# Antibody Fv mutants against a bacterial HicB-like antitoxin

The target is a bacterial protein containing a HicB-like antitoxin domain.

Target sequence: MVKKLEKKVYQYTAVFEESSKNGGFTAIIPALPGCISEGDSFEEAVANIQEAASLYLETMKNTKPEDQSVIVAPVKVRV

Starting Fv, numbered sequentially along its heavy (HC) and light (LC) chains: VH: EVTLKESGPALVKPTQTLTLTCTFSGFSLSTSRIDVGWIRQPPGKALEWLANIYPSDRKSYNPSLKNRLTISKDTSKNQVVLTMTNMDPVDTATYYCARLLTVFLLVWGQGTMVTVSS VL: DIQMTQSPSSLSASVGDRVTITCLASEDNSLGFAWYQQKPGKAPKLLIYAASELLSGVPSRFSGSGSGTDYTLTISSLQPEDFATYYCQQYSDRLWTFGGGTKVEIK

Co-folded model of the target and the binder:
Amino acid sequence: MVKKLEKKVYQYTAVFEESSKNGGFTAIIPALPGCISEGDSFEEAVANIQEAASLYLETMKNTKPEDQSVIVAPVKVRV
Amino acid sequence: EVTLKESGPALVKPTQTLTLTCTFSGFSLSTSRIDVGWIRQPPGKALEWLANIYPSDRKSYNPSLKNRLTISKDTSKNQVVLTMTNMDPVDTATYYCARLLTVFLLVWGQGTMVTVSS
Amino acid sequence: DIQMTQSPSSLSASVGDRVTITCLASEDNSLGFAWYQQKPGKAPKLLIYAASELLSGVPSRFSGSGSGTDYTLTISSLQPEDFATYYCQQYSDRLWTFGGGTKVEIK
Repeated sequence: MVKKLEKKVYQYTAVFEESSKNGGFTAIIPALPGCISEGDSFEEAVANIQEAASLYLETMKNTKPEDQSVIVAPVKVRV
Repeated sequence: EVTLKESGPALVKPTQTLTLTCTFSGFSLSTSRIDVGWIRQPPGKALEWLANIYPSDRKSYNPSLKNRLTISKDTSKNQVVLTMTNMDPVDTATYYCARLLTVFLLVWGQGTMVTVSS
Repeated sequence: DIQMTQSPSSLSASVGDRVTITCLASEDNSLGFAWYQQKPGKAPKLLIYAASELLSGVPSRFSGSGSGTDYTLTISSLQPEDFATYYCQQYSDRLWTFGGGTKVEIK
């Protein structure tokens, strides 16, 4: 058994927001406090938040990531 | 335990190009993923971010300085290199490299003082 | 242009005092926020990330709070080893910006 290298695939919900009116995206993972990245395109931001999350998980060994599904859905509000 | 050490000239003349290296111990750039940044601090003044480099070789530069900065990796020497052109006395500062945790500066080198004068 | 207003620029307090340092961002929307401690002749050390998350190994007397543009660092019971300069840091819109610093002196 390899003690130092244990590769598991974890699933996290990332939230993306288009930054400024000229494009680009920021990305966060709410289950991982402070896990933030960005990119010039959505595809770049996806790749960058994956890289950031991997580093976060490797570095924050005392953090217990929640193993959960997050649902983002529209809701109707009557006012 | 990962440590970082900056090295470069203590004195640079105006208009010259500064080259700084950040050398890693307890960590290999060729086998591990690490985000690296450079920050400077003029004597008695606040910190200023300069540039970052990521495992994918993506780079981010402070826009006010990006025309003067180049950041790169030399994995064979286990180093990150920062080059800053057209040095001026106002660039006198302690220069730090640091390991990032996402957008936060987790582990800092000891710093290297660079004086720019005639 | 993103700027950080950190106050006070310096303060003196006694051992055991509660100390509060504030940072105000010039913009409403901040995606990342941290506090660093720097002792004379040393590199900064990360204390708090994501506004309120205490880094492992940092004493529990340190705490951070805030959102939007208003952030605070609190030292609940100041100790002699807390003599240092403290810096806030914001990440927003691909920029890392730092506050001007707060020098904390022990009486």

All structures and binding outcomes here are computational predictions, not measurements.

## HC Asp35Ser

When you put HC Asp35Ser into the binder, predicted affinity rises. In CDR-H1, Asp35 rests against target Leu55 but puts a negative charge near target Glu51. Serine only grazes Leu55, which HC Arg33 and Pro55 now pack against. Less repulsion and the new packing may both help. This mutant becomes the parent sequence.

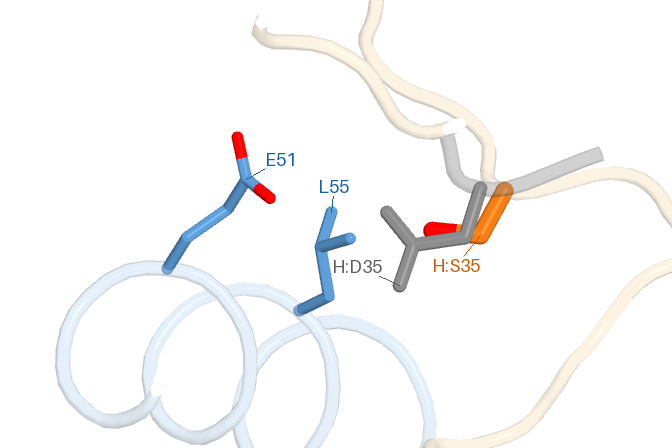
HC Asp35Ser near Glu51 and Leu55, with the old side chain gray, the new one orange and target residues blue. Each close-up shows one of several predicted models, with close polar atoms joined by dashes; some don't hold up in repeat predictions, and the text doesn't count them.

## HC Arg33Pro + HC Leu101Val + HC Thr102Ser

For these three changes, the model expects binding to rise. Pro33 keeps contact with target Leu55 but gives up arginine's bonds to target Ser54 and Glu58. In CDR-H3, Val101 covers target Tyr56, Thr59 and Met60 as leucine does. Ser102 keeps a hydrogen bond to the target backbone at Gly34 and trades packing against Cys35 for a backbone bond at Ile36. That bond may help, although no change is tested alone. All three enter the parent sequence.

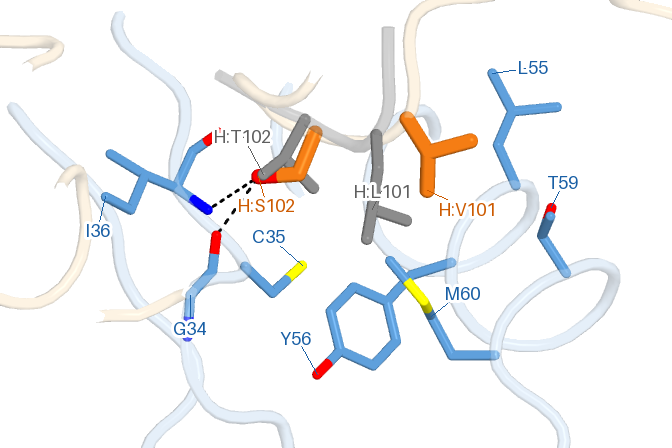
HC Thr102Ser and Leu101Val with target Gly34, Ile36, Tyr56, Thr59 and Met60.

## HC Arg58Pro + LC Tyr49Asn

Here's the takeaway for this pair: predicted binding deteriorates sharply. Arg58 in CDR-H2 hydrogen-bonds to target Asn48 and pairs with target Glu51, whereas proline can do neither and lies against target Glu44. In the LC framework, Asn49 loses tyrosine's contact with target Met60. The Fv also shifts on the target, and either change could be responsible.

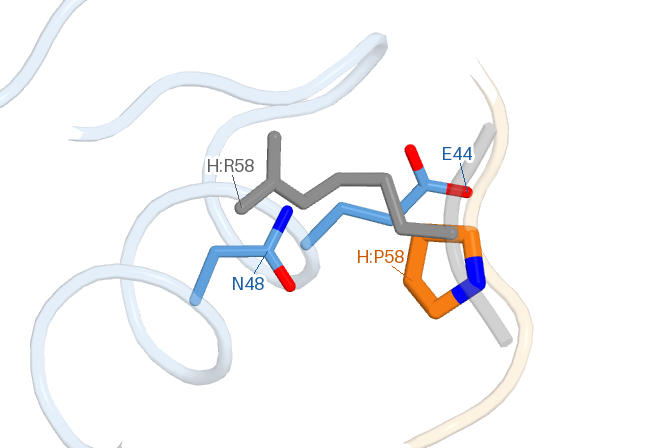
HC Arg58Pro near target Glu44 and Asn48, with the old binder overlaid on the new pose.

## LC Tyr49Gly

With LC Tyr49Gly in the binder, predicted affinity falls steeply. Glycine removes the ring that sits against target Met60, and the model can no longer place the Fv reliably. This suggests that aromatic packing against the methionine matters.

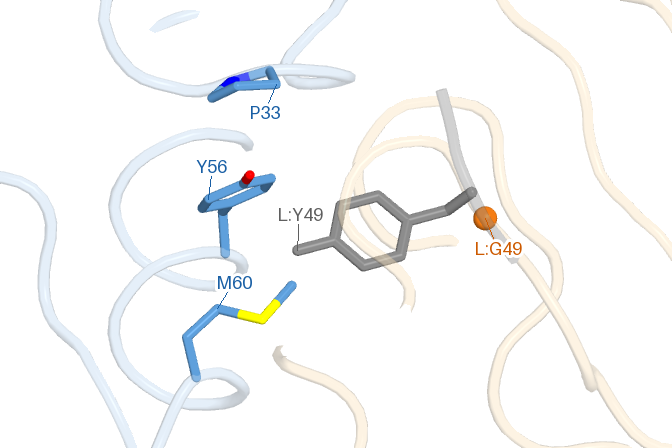
LC Tyr49Gly with target Pro33, Tyr56 and Met60.

## HC Thr31Ser + HC Val103Ala + LC Glu53Leu

For this mutant, the model expects binding to fall. HC position 31 has no consistent contact either way, and LC position 53 stays against target Pro33. The likeliest cost is in CDR-H3, where valine packs against target Ile36 and the shorter alanine hardly reaches it.

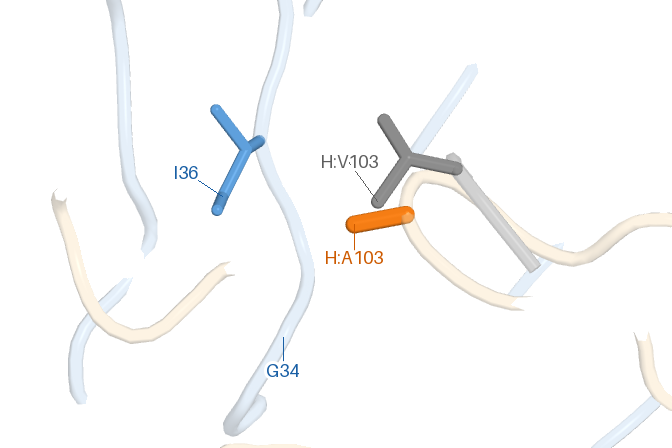
HC Val103Ala with target Gly34 and Ile36.

## HC Ser32Thr + HC Ser60Asn + LC Asp93Gly

The takeaway for these changes is that computed binding weakens. HC Thr32 now brushes target Glu58, while HC position 60 still has no lasting partner. In CDR-L3, Gly93 loses aspartate's faint contacts with target Lys21 and Asn22. Such small differences do not clearly explain the drop.

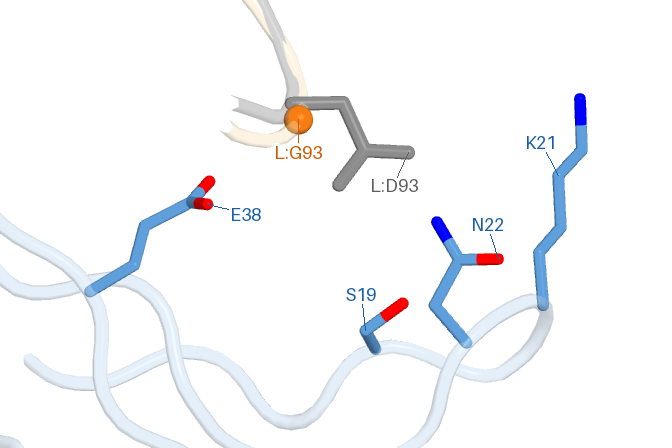
LC Asp93Gly with target Ser19, Lys21, Asn22 and Glu38.

## HC Val103Met + LC Leu31Thr + LC Arg94Glu

When you make these changes together, predicted affinity drops sharply, and the model finds no reliable placement. In the parent sequence, HC Val103 and LC Leu31 contact target Ile36, while LC Arg94 engages target Glu38, Gly39 and Asp40. Glutamate would plausibly be repelled by that acidic patch, but disturbed packing at Ile36 could also contribute.

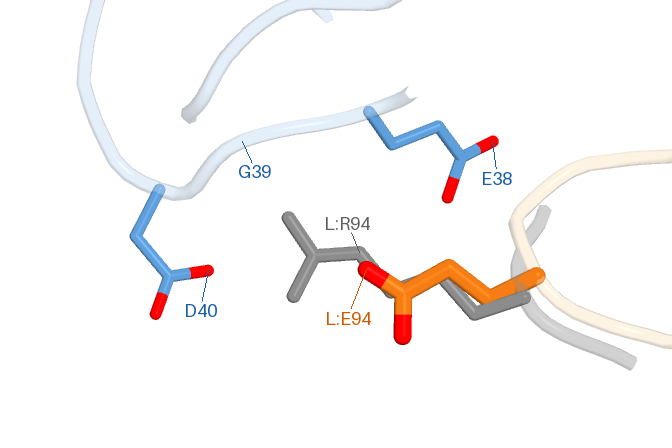
LC Arg94Glu with target Glu38, Gly39 and Asp40.

## HC Val101Tyr

For HC Val101Tyr, the model expects binding to fall substantially. Tyrosine loses valine's contact with target Thr59 and reaches the target backbone at Pro33 and Cys35. Despite those new hydrogen bonds, the ring seems too bulky for the original fit: the Fv moves, and HC Pro33 and Pro55 come off target Leu55.

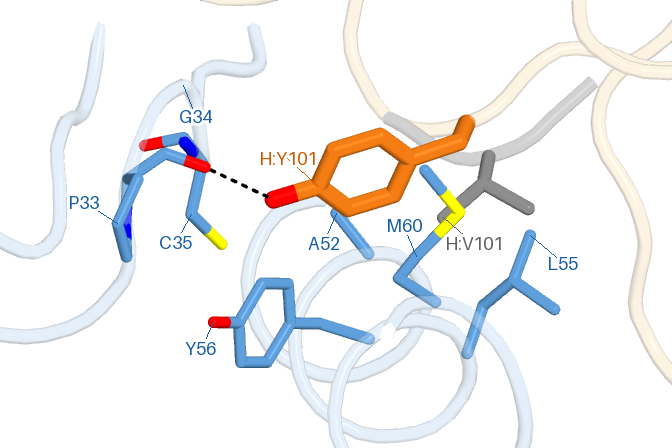
HC Val101Tyr with target Pro33, Gly34, Cys35, Leu55, Tyr56 and Met60.

## HC Tyr54Asp + HC Val103Tyr + LC Asp93Glu

Here's the takeaway for this trio: modelled binding deteriorates. In CDR-H2, Asp54 puts a negative charge beside target Glu51, which tyrosine only skims. HC Tyr103 keeps target Ile36 and adds Gly34, while LC Glu93 loses light contact with target Lys21 and Asn22. Repulsion is one possible cause, alongside lost HC contacts with target Leu55 and Asn48.

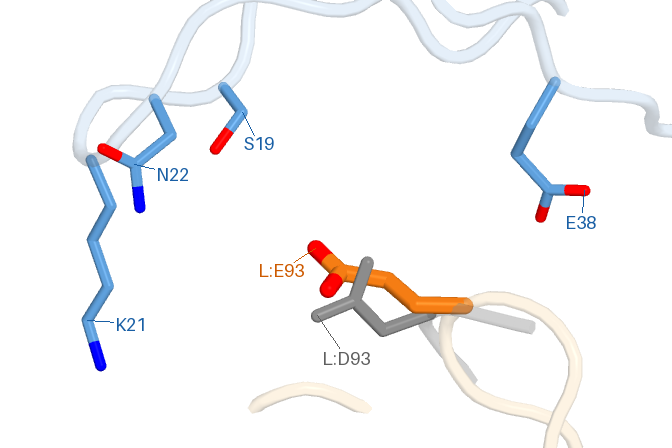
LC Asp93Glu with target Ser19, Lys21, Asn22 and Glu38.

## LC Tyr91Lys

When you put LC Tyr91Lys into the binder, predicted affinity falls sharply. This CDR-L3 tyrosine lies against target Ile36 and Glu38 and hydrogen-bonds to the latter. Lysine offers only a salt bridge to Glu38, and HC Arg58 loses its pairing with target Glu51. A complementary charge apparently cannot replace the ring's packing.

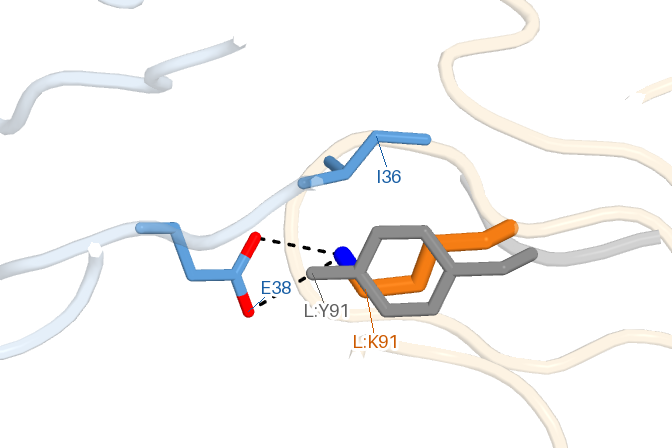
LC Tyr91Lys with target Ile36 and Glu38.

## HC Pro33Asn

For HC Pro33Asn, the model expects binding to hold. Asparagine makes only marginal contact with target Leu55, so proline's closer packing there seems to contribute little. The parent sequence keeps proline.

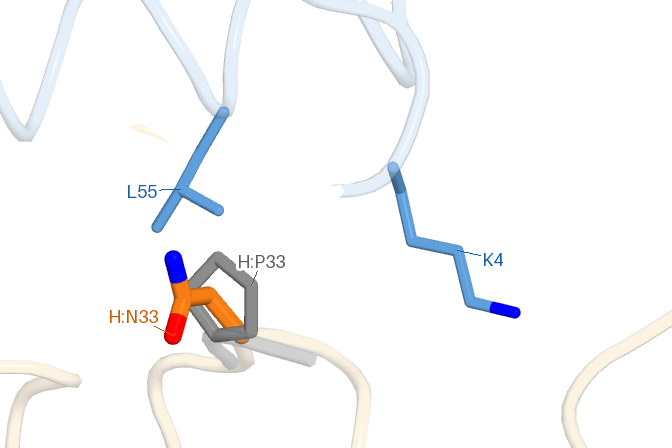
HC Pro33Asn with target Lys4 and Leu55.

## LC Ala50Asp

The takeaway for LC Ala50Asp is that predicted binding holds steady. This CDR-L2 position stays against target Pro33 and gains packing and a backbone hydrogen bond at target Gly34. The cost of burying a charge, or HC Leu106 leaving target Thr59, may cancel the gain. Alanine is retained.

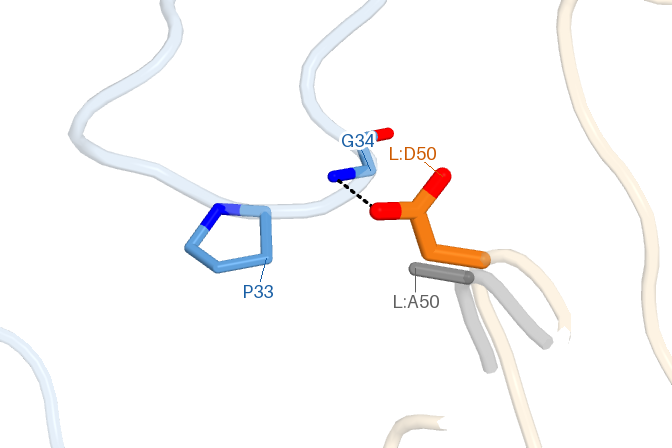
LC Ala50Asp with target Pro33 and Gly34.

## HC Ser35Asp + HC Ser60Arg

With this pair in the binder, predicted affinity rises. In CDR-H2, Arg60 forms salt bridges with target Glu38 and Asp40, where serine has no stable contact. HC Arg58 also pairs with Glu38. Asp35 brings back the like charge beside target Glu51, and HC Pro33 and Pro55 leave target Leu55. Since serine outperforms aspartate in the first mutant, Arg60 probably drives the gain, though it is not tested alone. Both changes enter the parent sequence.

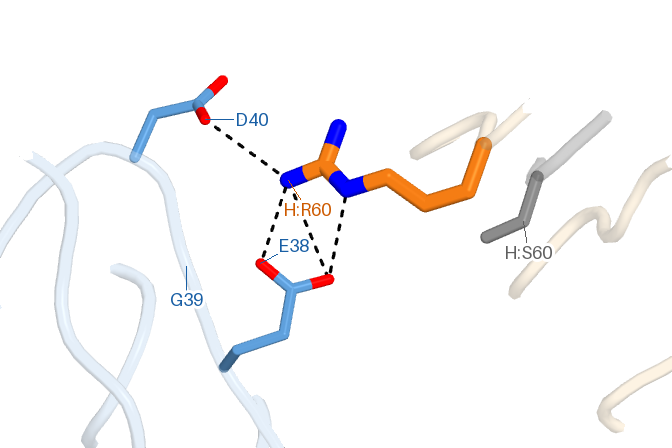
HC Ser60Arg with target Glu38, Gly39 and Asp40.

## HC Arg60Thr + LC Tyr91Asn + LC Asp93Tyr

For this combination, the model expects a large fall in binding. HC Thr60 loses the salt bridges to target Glu38 and Asp40, and LC Asn91 loses target Ile36. LC Tyr93 swaps hydrogen bonds to target Ser19 and Asn22 for packing against Ser19 and Thr26. Any of these losses could contribute.

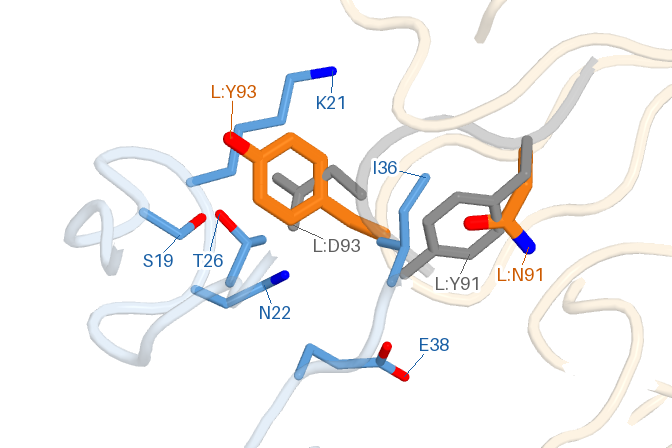
LC Asp93Tyr and Tyr91Asn with target Ser19, Asn22, Thr26, Ile36 and Glu38.

## HC Val101Ile + LC Arg94Leu

Here's the takeaway for this mutant: computed binding deteriorates greatly. HC Ile101 keeps most of valine's contacts but loses target Tyr56. LC Leu94 still touches target Asn22 and Glu38, but cannot make arginine's salt bridges to Glu38 and Asp40 or its backbone bond to Gly39. Those polar losses look like the larger cost, though the changes are not separated.

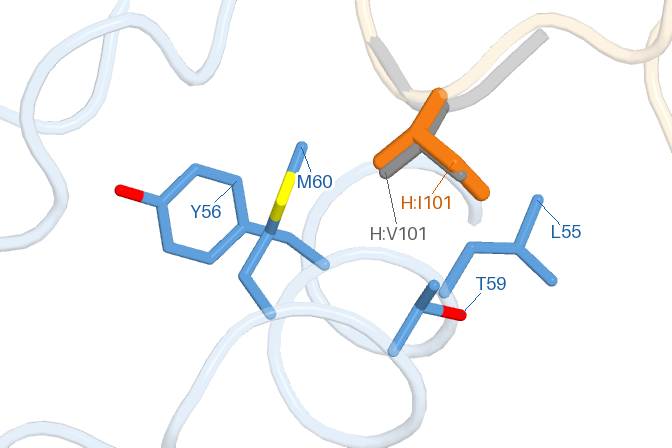
HC Val101Ile with target Leu55, Tyr56, Thr59 and Met60.

## HC Ser102Phe

When you put HC Ser102Phe into the binder, predicted affinity drops steeply. Phenylalanine spreads across target Gly34, Cys35, Ala52, Leu55, Tyr56 and Met60, but forfeits serine's hydrogen bonds to the target backbone. HC Pro55 and Arg58 also lose packing against target Glu51 and Asn48, respectively. The site appears to suit a small hydroxyl side chain better than hydrophobic bulk.

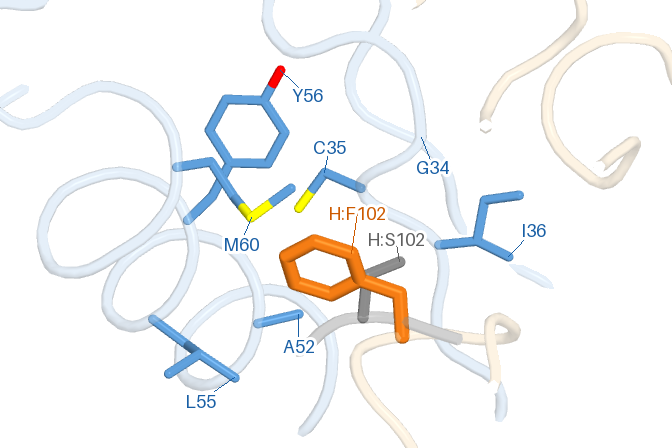
HC Ser102Phe with target Gly34, Cys35, Ile36, Ala52, Leu55, Tyr56 and Met60.

## The top-ranked sequence

The best design carries HC Arg33Pro + HC Ser60Arg + HC Leu101Val + HC Thr102Ser, with HC position 35 back at aspartate. It is predicted to bind far better than the starting Fv, and its interface is modelled with confidence.

Final sequence: VH: EVTLKESGPALVKPTQTLTLTCTFSGFSLSTSPIDVGWIRQPPGKALEWLANIYPSDRKRYNPSLKNRLTISKDTSKNQVVLTMTNMDPVDTATYYCARLVSVFLLVWGQGTMVTVSS VL: DIQMTQSPSSLSASVGDRVTITCLASEDNSLGFAWYQQKPGKAPKLLIYAASELLSGVPSRFSGSGSGTDYTLTISSLQPEDFATYYCQQYSDRLWTFGGGTKVEIK

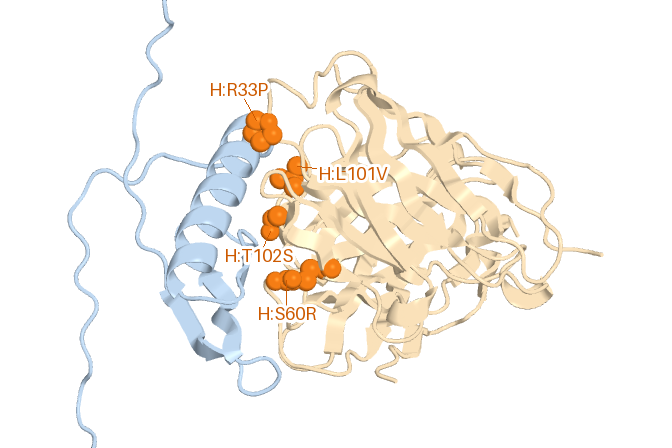
The final complex, with the target pale blue, the binder pale orange and side chains that differ from the start as orange spheres.

## What the predictions favor

The predictions favor arginines at HC 58, HC 60 and LC 94, facing the acidic patch at target Glu38 and Asp40, although the evidence comes from combined changes. In CDR-H3 they favor compact side chains: Val101 against target Leu55, Tyr56, Thr59 and Met60, Ser102 bonding to the target backbone at Gly34 and Ile36, and Val103 against Ile36. Tyrosine is preferred at LC 49, beside target Met60, and at LC 91, beside target Ile36.

HC 33 tolerates asparagine and LC 50 tolerates aspartate. The predictions argue against large rings at HC 101 or 102, removing those LC tyrosines or the arginines, and placing acidic side chains near target Glu51 or Asp40.